# Fitting a minibinder to the strands of a Devosia invasion protein

A protein surface made largely of β-strands poses an awkward chemical problem. Greasy side chains lie next to charged ones and to backbone groups that need hydrogen-bond partners, so a binder has to cover the first without stranding the others. Here the surface belongs to an invasion protein from Devosia, possibly just one domain of it, and the binder is a helical miniprotein of 71 residues.

Target sequence: MGEALQIAQAPQGAPAITLPNGASSITETFNDWTVNCAVQNDRKICATSQAQGNRQTGQQVFAIELYASQDGASNGILILPFGLDIQTPVALRVGEQALGSGAEFTTCMPGGCIVPIAFPQAELDVLKRGATLTVTARSASAGSEPAEFVVSLSGFTAAIDRVDQLAQ

Starting binder: LVEETLEIFRLRFGFDDEELFQELKTFFYKKVAKGLDEEEILDKLKEKFDEEKYQLFSIFVRIYFTWANAR

Computed backbone of the complex, before any changes:
């Protein structure tokens, strides 16, 4: 009986990896960006994200996720729809300013094509001042127009700052 | 950090197979401990695993090095 009772109690000797009010997860919305945090396996993982979908089918056609900053960079992924030339890097820009030199695809999974991204602080600062992030990918179909995903940055600054605050 | 990237990868890609996740973790830690770079690790991954595992695990390896190289 005694060991079962002790298993039901929170550990006393270590700082709990927690969210506000002892929650195991939270979701917060900052205009067009959503912040999600969860505590799993003694780790707190926080991300901000924006997803875009086809309103007719409800199917997601684009997502961006950014995680808490590490060593001066905000790491993330793009999830892009099928039908793209995965051998051509994805271009990212805010207004006329390119961010990096192109993001390379990994491969495609049933949920979409995965493109890892990372924004050093200088590029995060550009995002925080911008209105939209434009993500451009080449179509796999010859002669087709590039696919362009326009990502609202409304709420981005609050969301990414909140992610960093909650991950502490 | 390798562990944080592994946990994000597990959450995002919905690993229900704990043995599969541990297989990736064990493989990757050993290769990083030897100081192998991304291409060397991908080559070893292709040698060791069947096509389905190679495809899945290579996503993790490419994510990890993209994030590590931005630091």
């Amino acid at each position: 009986m005694g060991e079962a009772l002790q298993i039901a109690q929170a550990p006393q000797g270590a700082p709990a990896i927690t969210l506000p009010n002892g929650a195991s997860s939270i979701t917060e919305t900052f205009n067009d960006w959503t912040v999600n945090c969860a505590v799993q396996n003694d780790r707190k993982i926080c991300a901000t994200s924006q997803a875009q979908g086809n309103r007719q089918t409800g199917q997601q056609v684009f997502a961006i996720e950014l995680y808490a900053s590490q060593d001066g960079a905000s790491n993330g992924i793009l999830i892009l729809p099928f039908g793209l030339d995965i051998q051509t890097p994805v271009a990212l820009r805010v207004g006329e300013q390119a961010l990096g030199s192109g993001a390379e695809f990994t491969t495609c999974m049933p949920g979409g094509c995965i493109v890892p991204i990372a924004f050093p602080q200088a590029e995060l600062d550009v995002l925080k001042r911008g209105a939209t992030l434009t993500v451009t990918a080449r179509s796999a179909s010859a002669g087709s127009e590039p696919a362009e995903f326009v990502v609202s940055l409304s709420g981005f600054t609050a969301a990414i700052d909140r992610v960093d605050q909650l991950a502490q | 950090l390798v562990e944080e990237t592994l946990e994000i990868f597990r959450l995002r890609f919905g690993f229900d197979d704990e043995e599969l996740f541990q297989e990736l973790k064990t493989f990757f830690y050993k290769k990083v401990a030897k100081g192998l770079d991304e291409e060397e690790i991908l080559d070893k991954l292709k040698e060791k695993f069947d096509e389905e595992k190679y495809q899945l695990f290579s996503i993790f390896v490419r994510i990890y090095f993209t994030w590590a190289n931005a630091r």

Every structure and binding effect here is a computed prediction, plausible but unmeasured.

The binder starts out resting on its first and fourth helices. Helix 1 runs past the target's Arg43, Ile45, Glu65 and Tyr67, while helix 4 lies across the target's Thr106, Met109, Pro116 and Gly76. Each design is made from the current lead, the best so far, and compared with it.

## Leu1→Glu/Glu7→Met/Ile59→Ser/Arg62→Met

The predicted effect of these edits is weaker binding. Binder Ile59 packs against the target's Thr106, Thr107 and Met109, whereas the small, polar serine only grazes the threonines. Met7 adds contact with target Asn41, Met62 stays on Thr106, and Glu1 finds no steady partner. Lost packing at 59 is a plausible cause, though the edits cannot be separated.

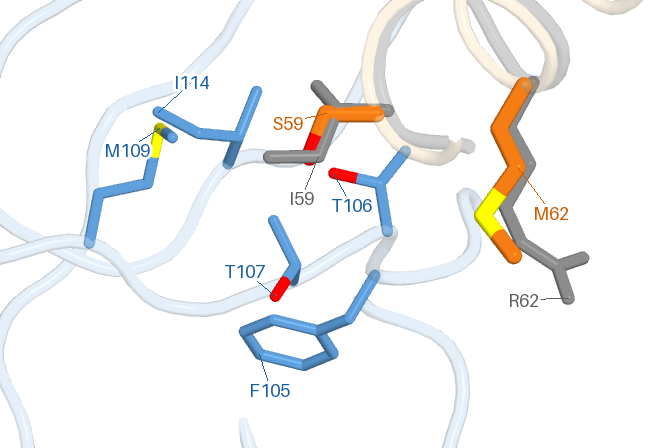
Ile59→Ser/Arg62→Met near target Thr106, Thr107 and Met109, with old side chains in gray, new ones in orange and target residues in blue. These views use one predicted model apiece and draw its polar contacts as dashes; the text goes by what most predictions agree on, which may be fewer bonds.

## Glu7→Lys

The Glu7→Lys variant shows poorer predicted binding. Like the glutamate, the lysine lies against target Arg43, and it also reaches Ile45 and hydrogen-bonds to the Lys44 backbone. But it puts positive charge beside an arginine, which may outweigh those gains. Binder Phe13, Ile59 and Thr66 also lose some packing.

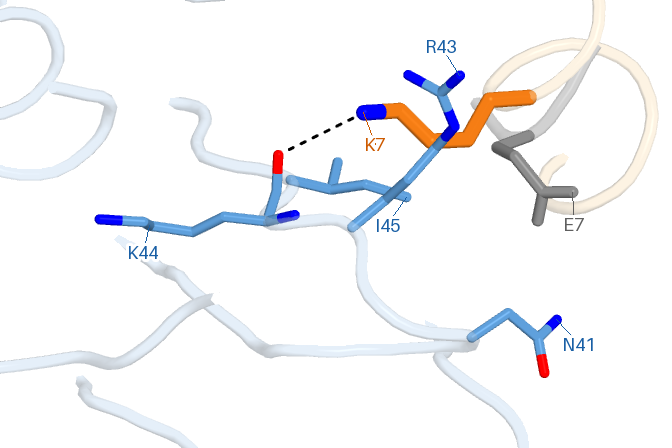
Glu7→Lys beside target Arg43, Lys44 and Ile45.

## Leu11→Phe

With Leu11→Phe, the binder is predicted to grip the target more tightly. Leucine packs on target Ile45, and the ring keeps that contact while extending to Ala38. Alanine's tiny side chain probably leaves room that phenylalanine can fill. This design becomes the current lead.

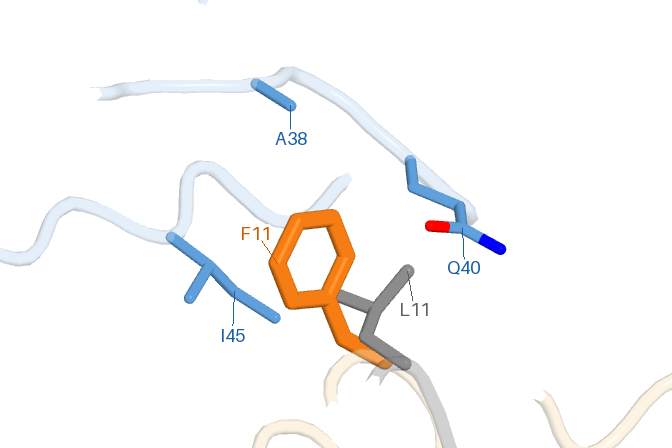
Leu11→Phe with target Ala38, Gln40 and Ile45.

## Glu3→Gln/Ile8→Leu/Arg10→Trp/Ala70→Lys

These edits are expected to weaken binding greatly. Neutral Gln3 gives up the salt bridge to target Arg43, Trp10 settles against Asn41 and Arg43, Leu8 adds Ile45, and Lys70 only brushes Ala118. The whole binder shifts, with its Glu18 now pairing with Arg43 while Glu7, Phe13 and Thr66 lose contacts. The new packing may come at the expense of the original fit.

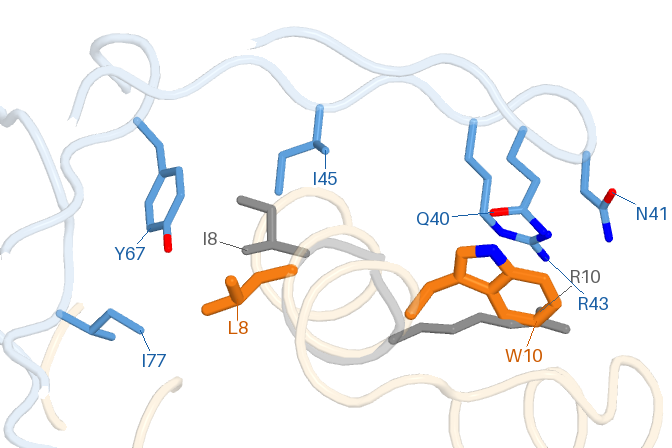
Ile8→Leu/Arg10→Trp near target Asn41, Arg43, Ile45 and Tyr67.

## Glu4→Asp

The Glu4→Asp variant shows essentially unchanged binding in the prediction. The shorter acid trades a hydrogen bond to target Gln70 for a salt bridge to Arg43, apparently an even exchange. The current lead keeps Glu4.

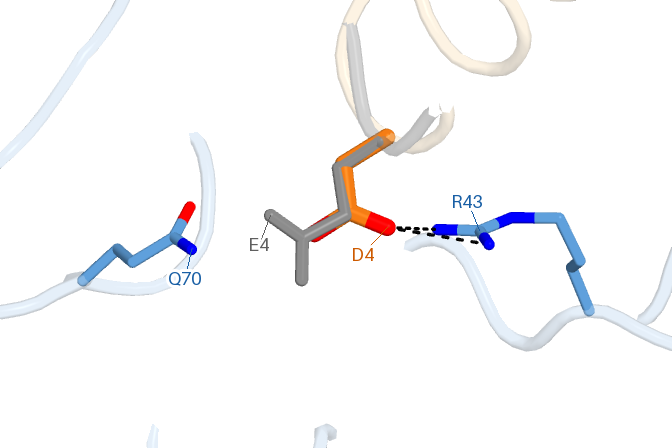
Glu4→Asp with target Arg43 and Gln70.

## Leu1→Phe

With Leu1→Phe, the modelled binder appears to hold on more tightly. Leucine at the start of the chain hardly reaches the target's Gln70 and Asn75, whereas phenylalanine packs against Gln70. The added nonpolar cover over that glutamine may help. Phe1 joins Phe11 in the current lead.

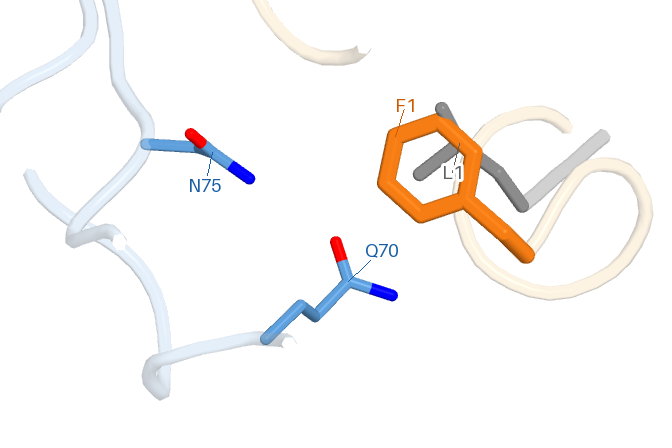
Leu1→Phe beside target Gln70 and Asn75.

## Thr66→Val

Thr66→Val is predicted to make binding neither stronger nor weaker. Valine has nearly threonine's shape, with a methyl in place of the hydroxyl, and sits on the same target residues, Pro116 and Ile117. The hydroxyl seems dispensable, but the current lead stays as it is.

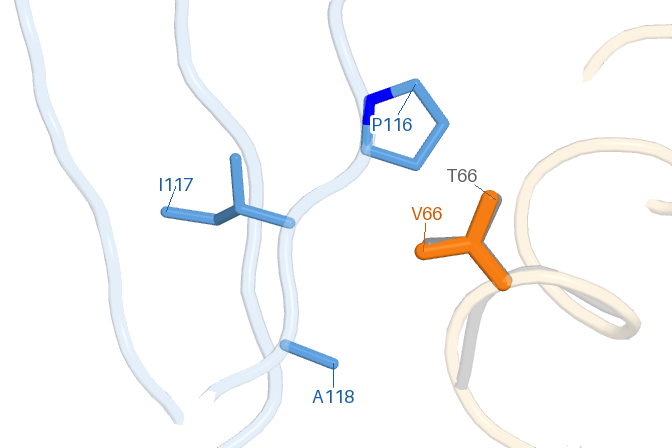
Thr66→Val against target Pro116 and Ile117.

## Phe1→Arg/Phe11→Val/Trp67→Tyr/Ala70→Val

This variant shows far poorer computed binding. Arg1 only skims target Gln70, and Val11 loses its hold on Ala38, Gln40 and Ile45, so both earlier gains are undone. Binder Trp67 hydrogen-bonds to the target backbone at Gly76 and Ile117, but its tyrosine replacement keeps only the Gly76 bond. Val70 adds contact with Ala118, evidently too little to compensate.

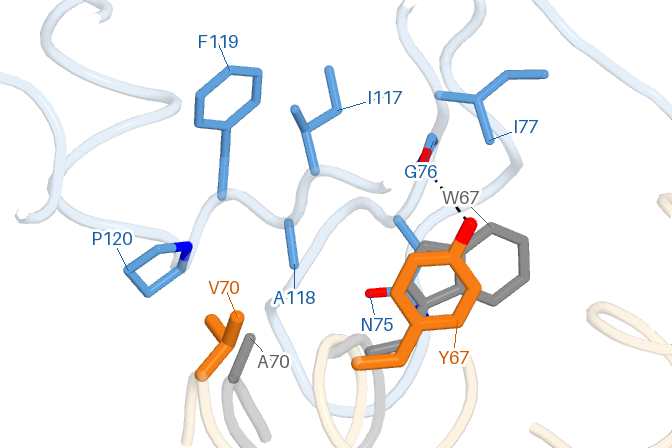
Trp67→Tyr/Ala70→Val among target Asn75, Gly76, Ile117, Ala118 and Pro120.

## Trp67→Phe

With Trp67→Phe alone, the binder is predicted to bind much less tightly. The new ring still packs on the target's Tyr67, Asn75 and Gly76, but it has no ring NH, and the backbone hydrogen bonds vanish. Binder Glu3 also loses its salt bridge, and Phe11 its contact with Ala38. Aromatic packing alone seems insufficient here.

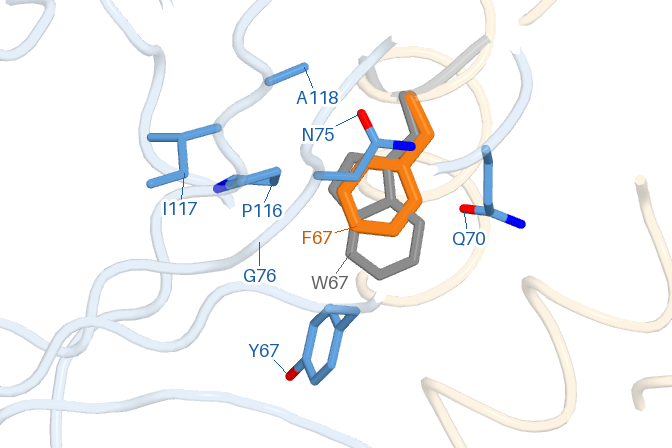
Trp67→Phe with target Tyr67, Asn75, Gly76 and Ile117.

## Phe13→Trp/Arg62→Pro/Ile63→Val/Trp67→Tyr

The computed result of this combination is much weaker binding. Trp13 stays on target Met109 and Ile114, and Pro62 on Thr106, but the shorter Val63 no longer reaches Ile77. Tyrosine at binder position 67 again misses the Ile117 backbone. Proline also tends to disrupt a helix, so there are several suspects.

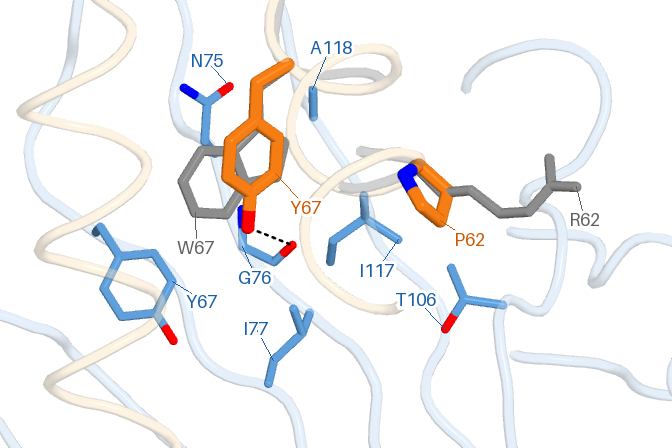
Trp67→Tyr/Arg62→Pro near target Gly76, Thr106 and Ile117.

## Phe1→Trp

The Phe1→Trp variant shows poorer predicted binding. Both rings pack on target Gln70, so the contacts do not explain the drop. The extra bulk brings no new partner.

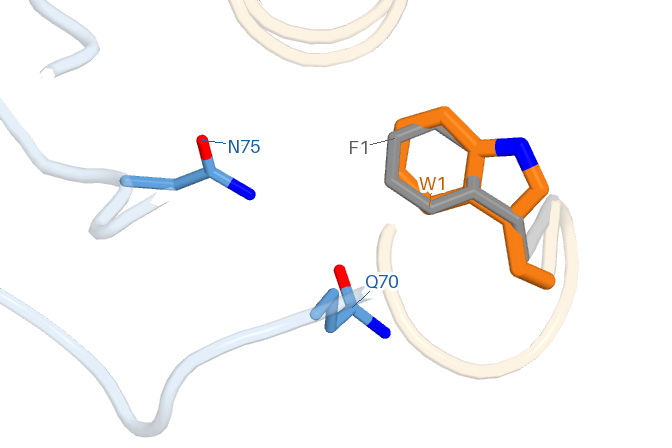
Phe1→Trp beside target Gln70 and Asn75.

## Ile63→Arg

With Ile63→Arg, the binder appears far weaker in the prediction, and it can no longer be placed reliably on the target. The isoleucine packs against target Ile77 and Pro116. A long, charged side chain probably finds neither room nor a compensating charge in that greasy spot.

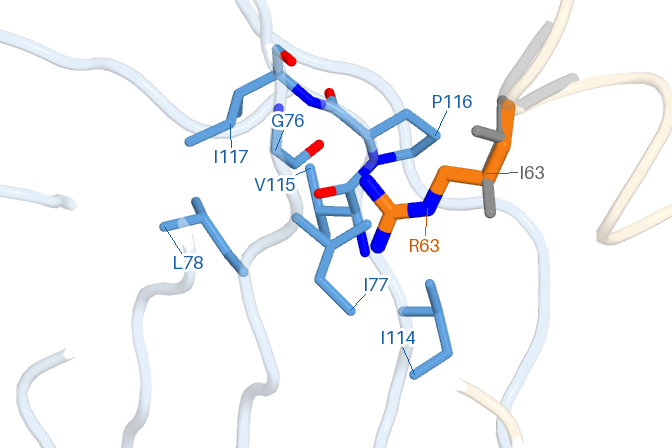
Ile63→Arg laid onto the earlier design's pose, near target Ile77, Ile114 and Pro116.

## Leu20→Thr/Ile59→Phe/Arg62→Lys/Thr66→Val

The expected effect of these edits is stronger binding. Where Ile59 covers target Thr107 and Met109, phenylalanine also spans Thr106 and Ile114. Lys62 and Val66 keep their predecessors' partners, position 20 has no steady target contact either way, and binder Ile63 slips off Ile77.

Broader packing at 59 is an attractive explanation, especially as Thr66→Val is neutral alone, but no design tests that ring by itself. All four edits carry forward into the current lead.

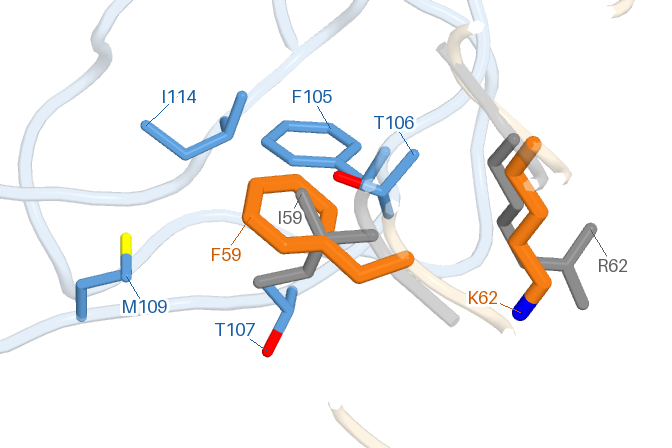
Ile59→Phe/Arg62→Lys over target Thr106, Thr107, Met109 and Ile114.

## Val66→Tyr

The Val66→Tyr variant shows much poorer modelled binding. Tyrosine keeps target Pro116 and Ile117 and reaches Ala103, but binder Lys62 comes away from Thr106. Since threonine and valine both fit, the ring is probably too large to let the helix sit flush.

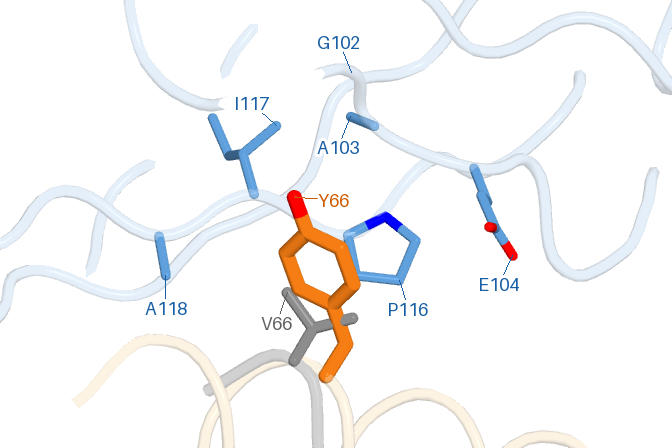
Val66→Tyr near target Ala103, Pro116 and Ile117.

## Glu7→Asn/Phe11→Val/Phe59→Leu/Arg71→Tyr

With these edits, the binder is expected to hold far less tightly. Val11 falls short of target Ala38, and Leu59 of Met109. Binder Tyr71 gains loop contacts, including a hydrogen bond to the Gln70 backbone, but forfeits the salt bridge to target Asp71. Asn7 stays on Arg43 without a negative charge, and Glu3's bridge to that arginine also goes. Packing and charge pairing suffer together, so no single edit can be blamed.

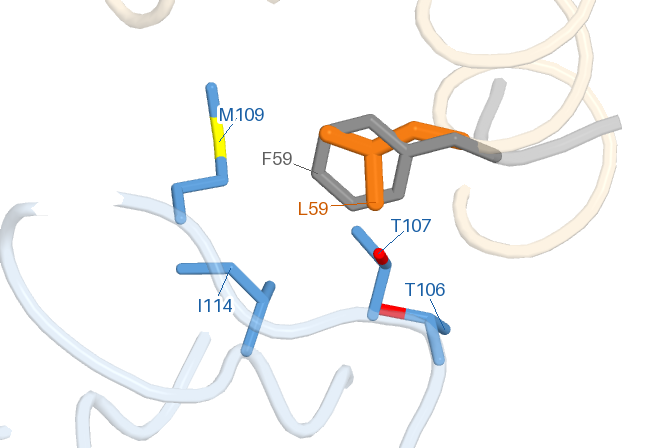
Phe59→Leu over target Thr106, Thr107, Met109 and Ile114.

## Arg12→His/Phe59→Ser/Trp67→Met/Arg71→Gln

The predicted effect here is much weaker binding, with no trustworthy position for the binder. The edits remove the arginines that pair with target Glu65 and Asp71, the ring over Met109, and the tryptophan that bonds to the backbone. That is plausibly too much support to lose at once.

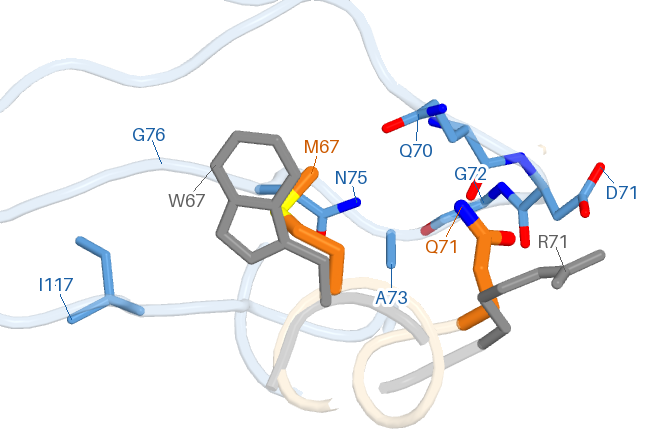
Trp67→Met/Arg71→Gln laid onto the earlier design's pose, near target Asp71, Asn75, Gly76 and Ile117.

## Ala70→Tyr

The Ala70→Tyr variant shows poorer predicted binding. Alanine rests on target Ala118, and tyrosine adds Pro120. The contacts reveal no obvious penalty, although a large ring may crowd this end of the helix.

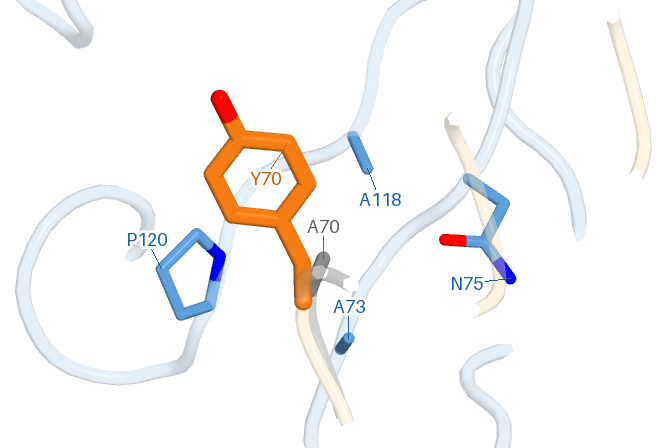
Ala70→Tyr beside target Ala118 and Pro120.

## Thr5→His

With Thr5→His, the modelled binder appears to bind far less tightly. Threonine only grazes target Gln70, and histidine makes similarly faint contact with Gln70 and Asn75. Binder Phe1, however, loses its packing on Gln70. The bulkier neighbour may displace it, though that alone may not account for so large a drop.

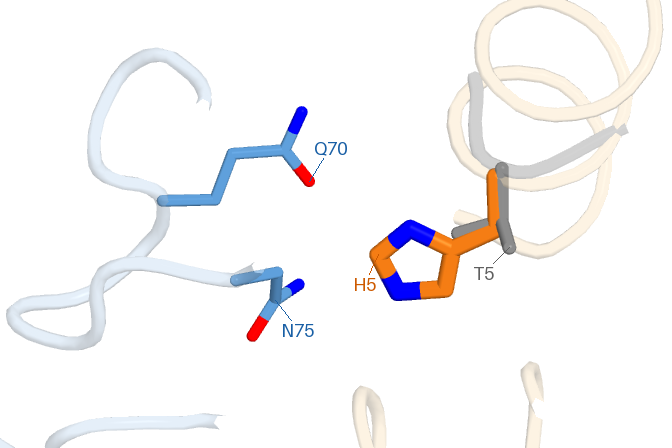
Thr5→His near target Gln70 and Asn75.

## Phe1→Met

Phe1→Met is predicted to leave binding about the same, and the current lead keeps its phenylalanine. Methionine only brushes target Gln70 and Asn75, much as the original leucine does. Packing on Gln70 therefore cannot be the whole story at this position.

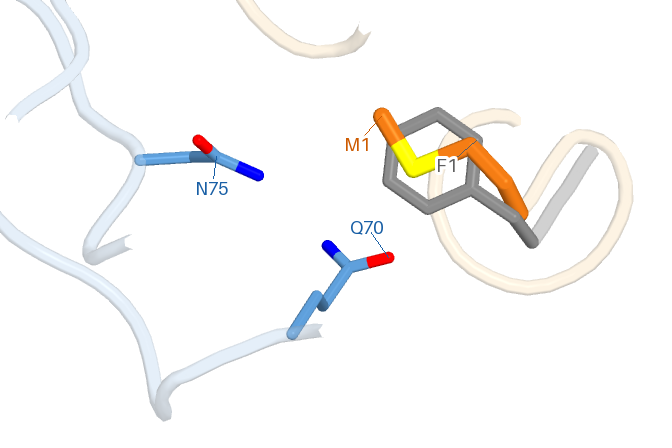
Phe1→Met beside target Gln70 and Asn75.

## The resulting binder

The best design overall carries Leu1→Phe/Leu11→Phe/Leu20→Thr/Ile59→Phe/Arg62→Lys/Thr66→Val. It is predicted to bind far better than the starting design, with a confidently modelled interface.

Final binder: FVEETLEIFRFRFGFDDEETFQELKTFFYKKVAKGLDEEEILDKLKEKFDEEKYQLFSFFVKIYFVWANAR

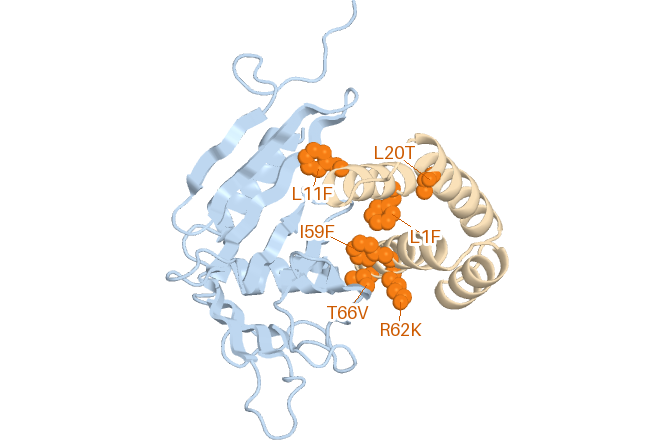
The whole final complex, with the target in pale blue, the binder in pale orange and side chains that differ from the start as orange spheres.

## What this target wants

On the binder's helix 4, the predictions favor tryptophan at 67, able both to pack and to hydrogen-bond with the target backbone at Gly76 and Ile117. Around it they favor nonpolar isoleucine at 63, compact valine or threonine at 66, and small alanine at 70. Phenylalanine at 59 appears to suit the target's Met109 and Ile114, though the evidence comes only from combined edits.

At the helix 1 end, they favor phenylalanine at 11, spanning the target's Ala38, Gln40 and Ile45, and phenylalanine or methionine at 1. The best design also keeps its charges matched: binder Glu3 and Glu7 by target Arg43, binder Arg12 with target Glu65, and binder Arg71 with target Asp71. Of these, only position 7 is tested alone. Either acid serves at 4.

The predictions argue against arginine at 63, lysine at 7, and losing the hydrogen bonds at 67. They also disfavor oversized replacements: tryptophan at 1, histidine at 5, and tyrosine at 66 or 70. A ring seems to help only where the target has room for it, and touching more residues is no guarantee of a better fit.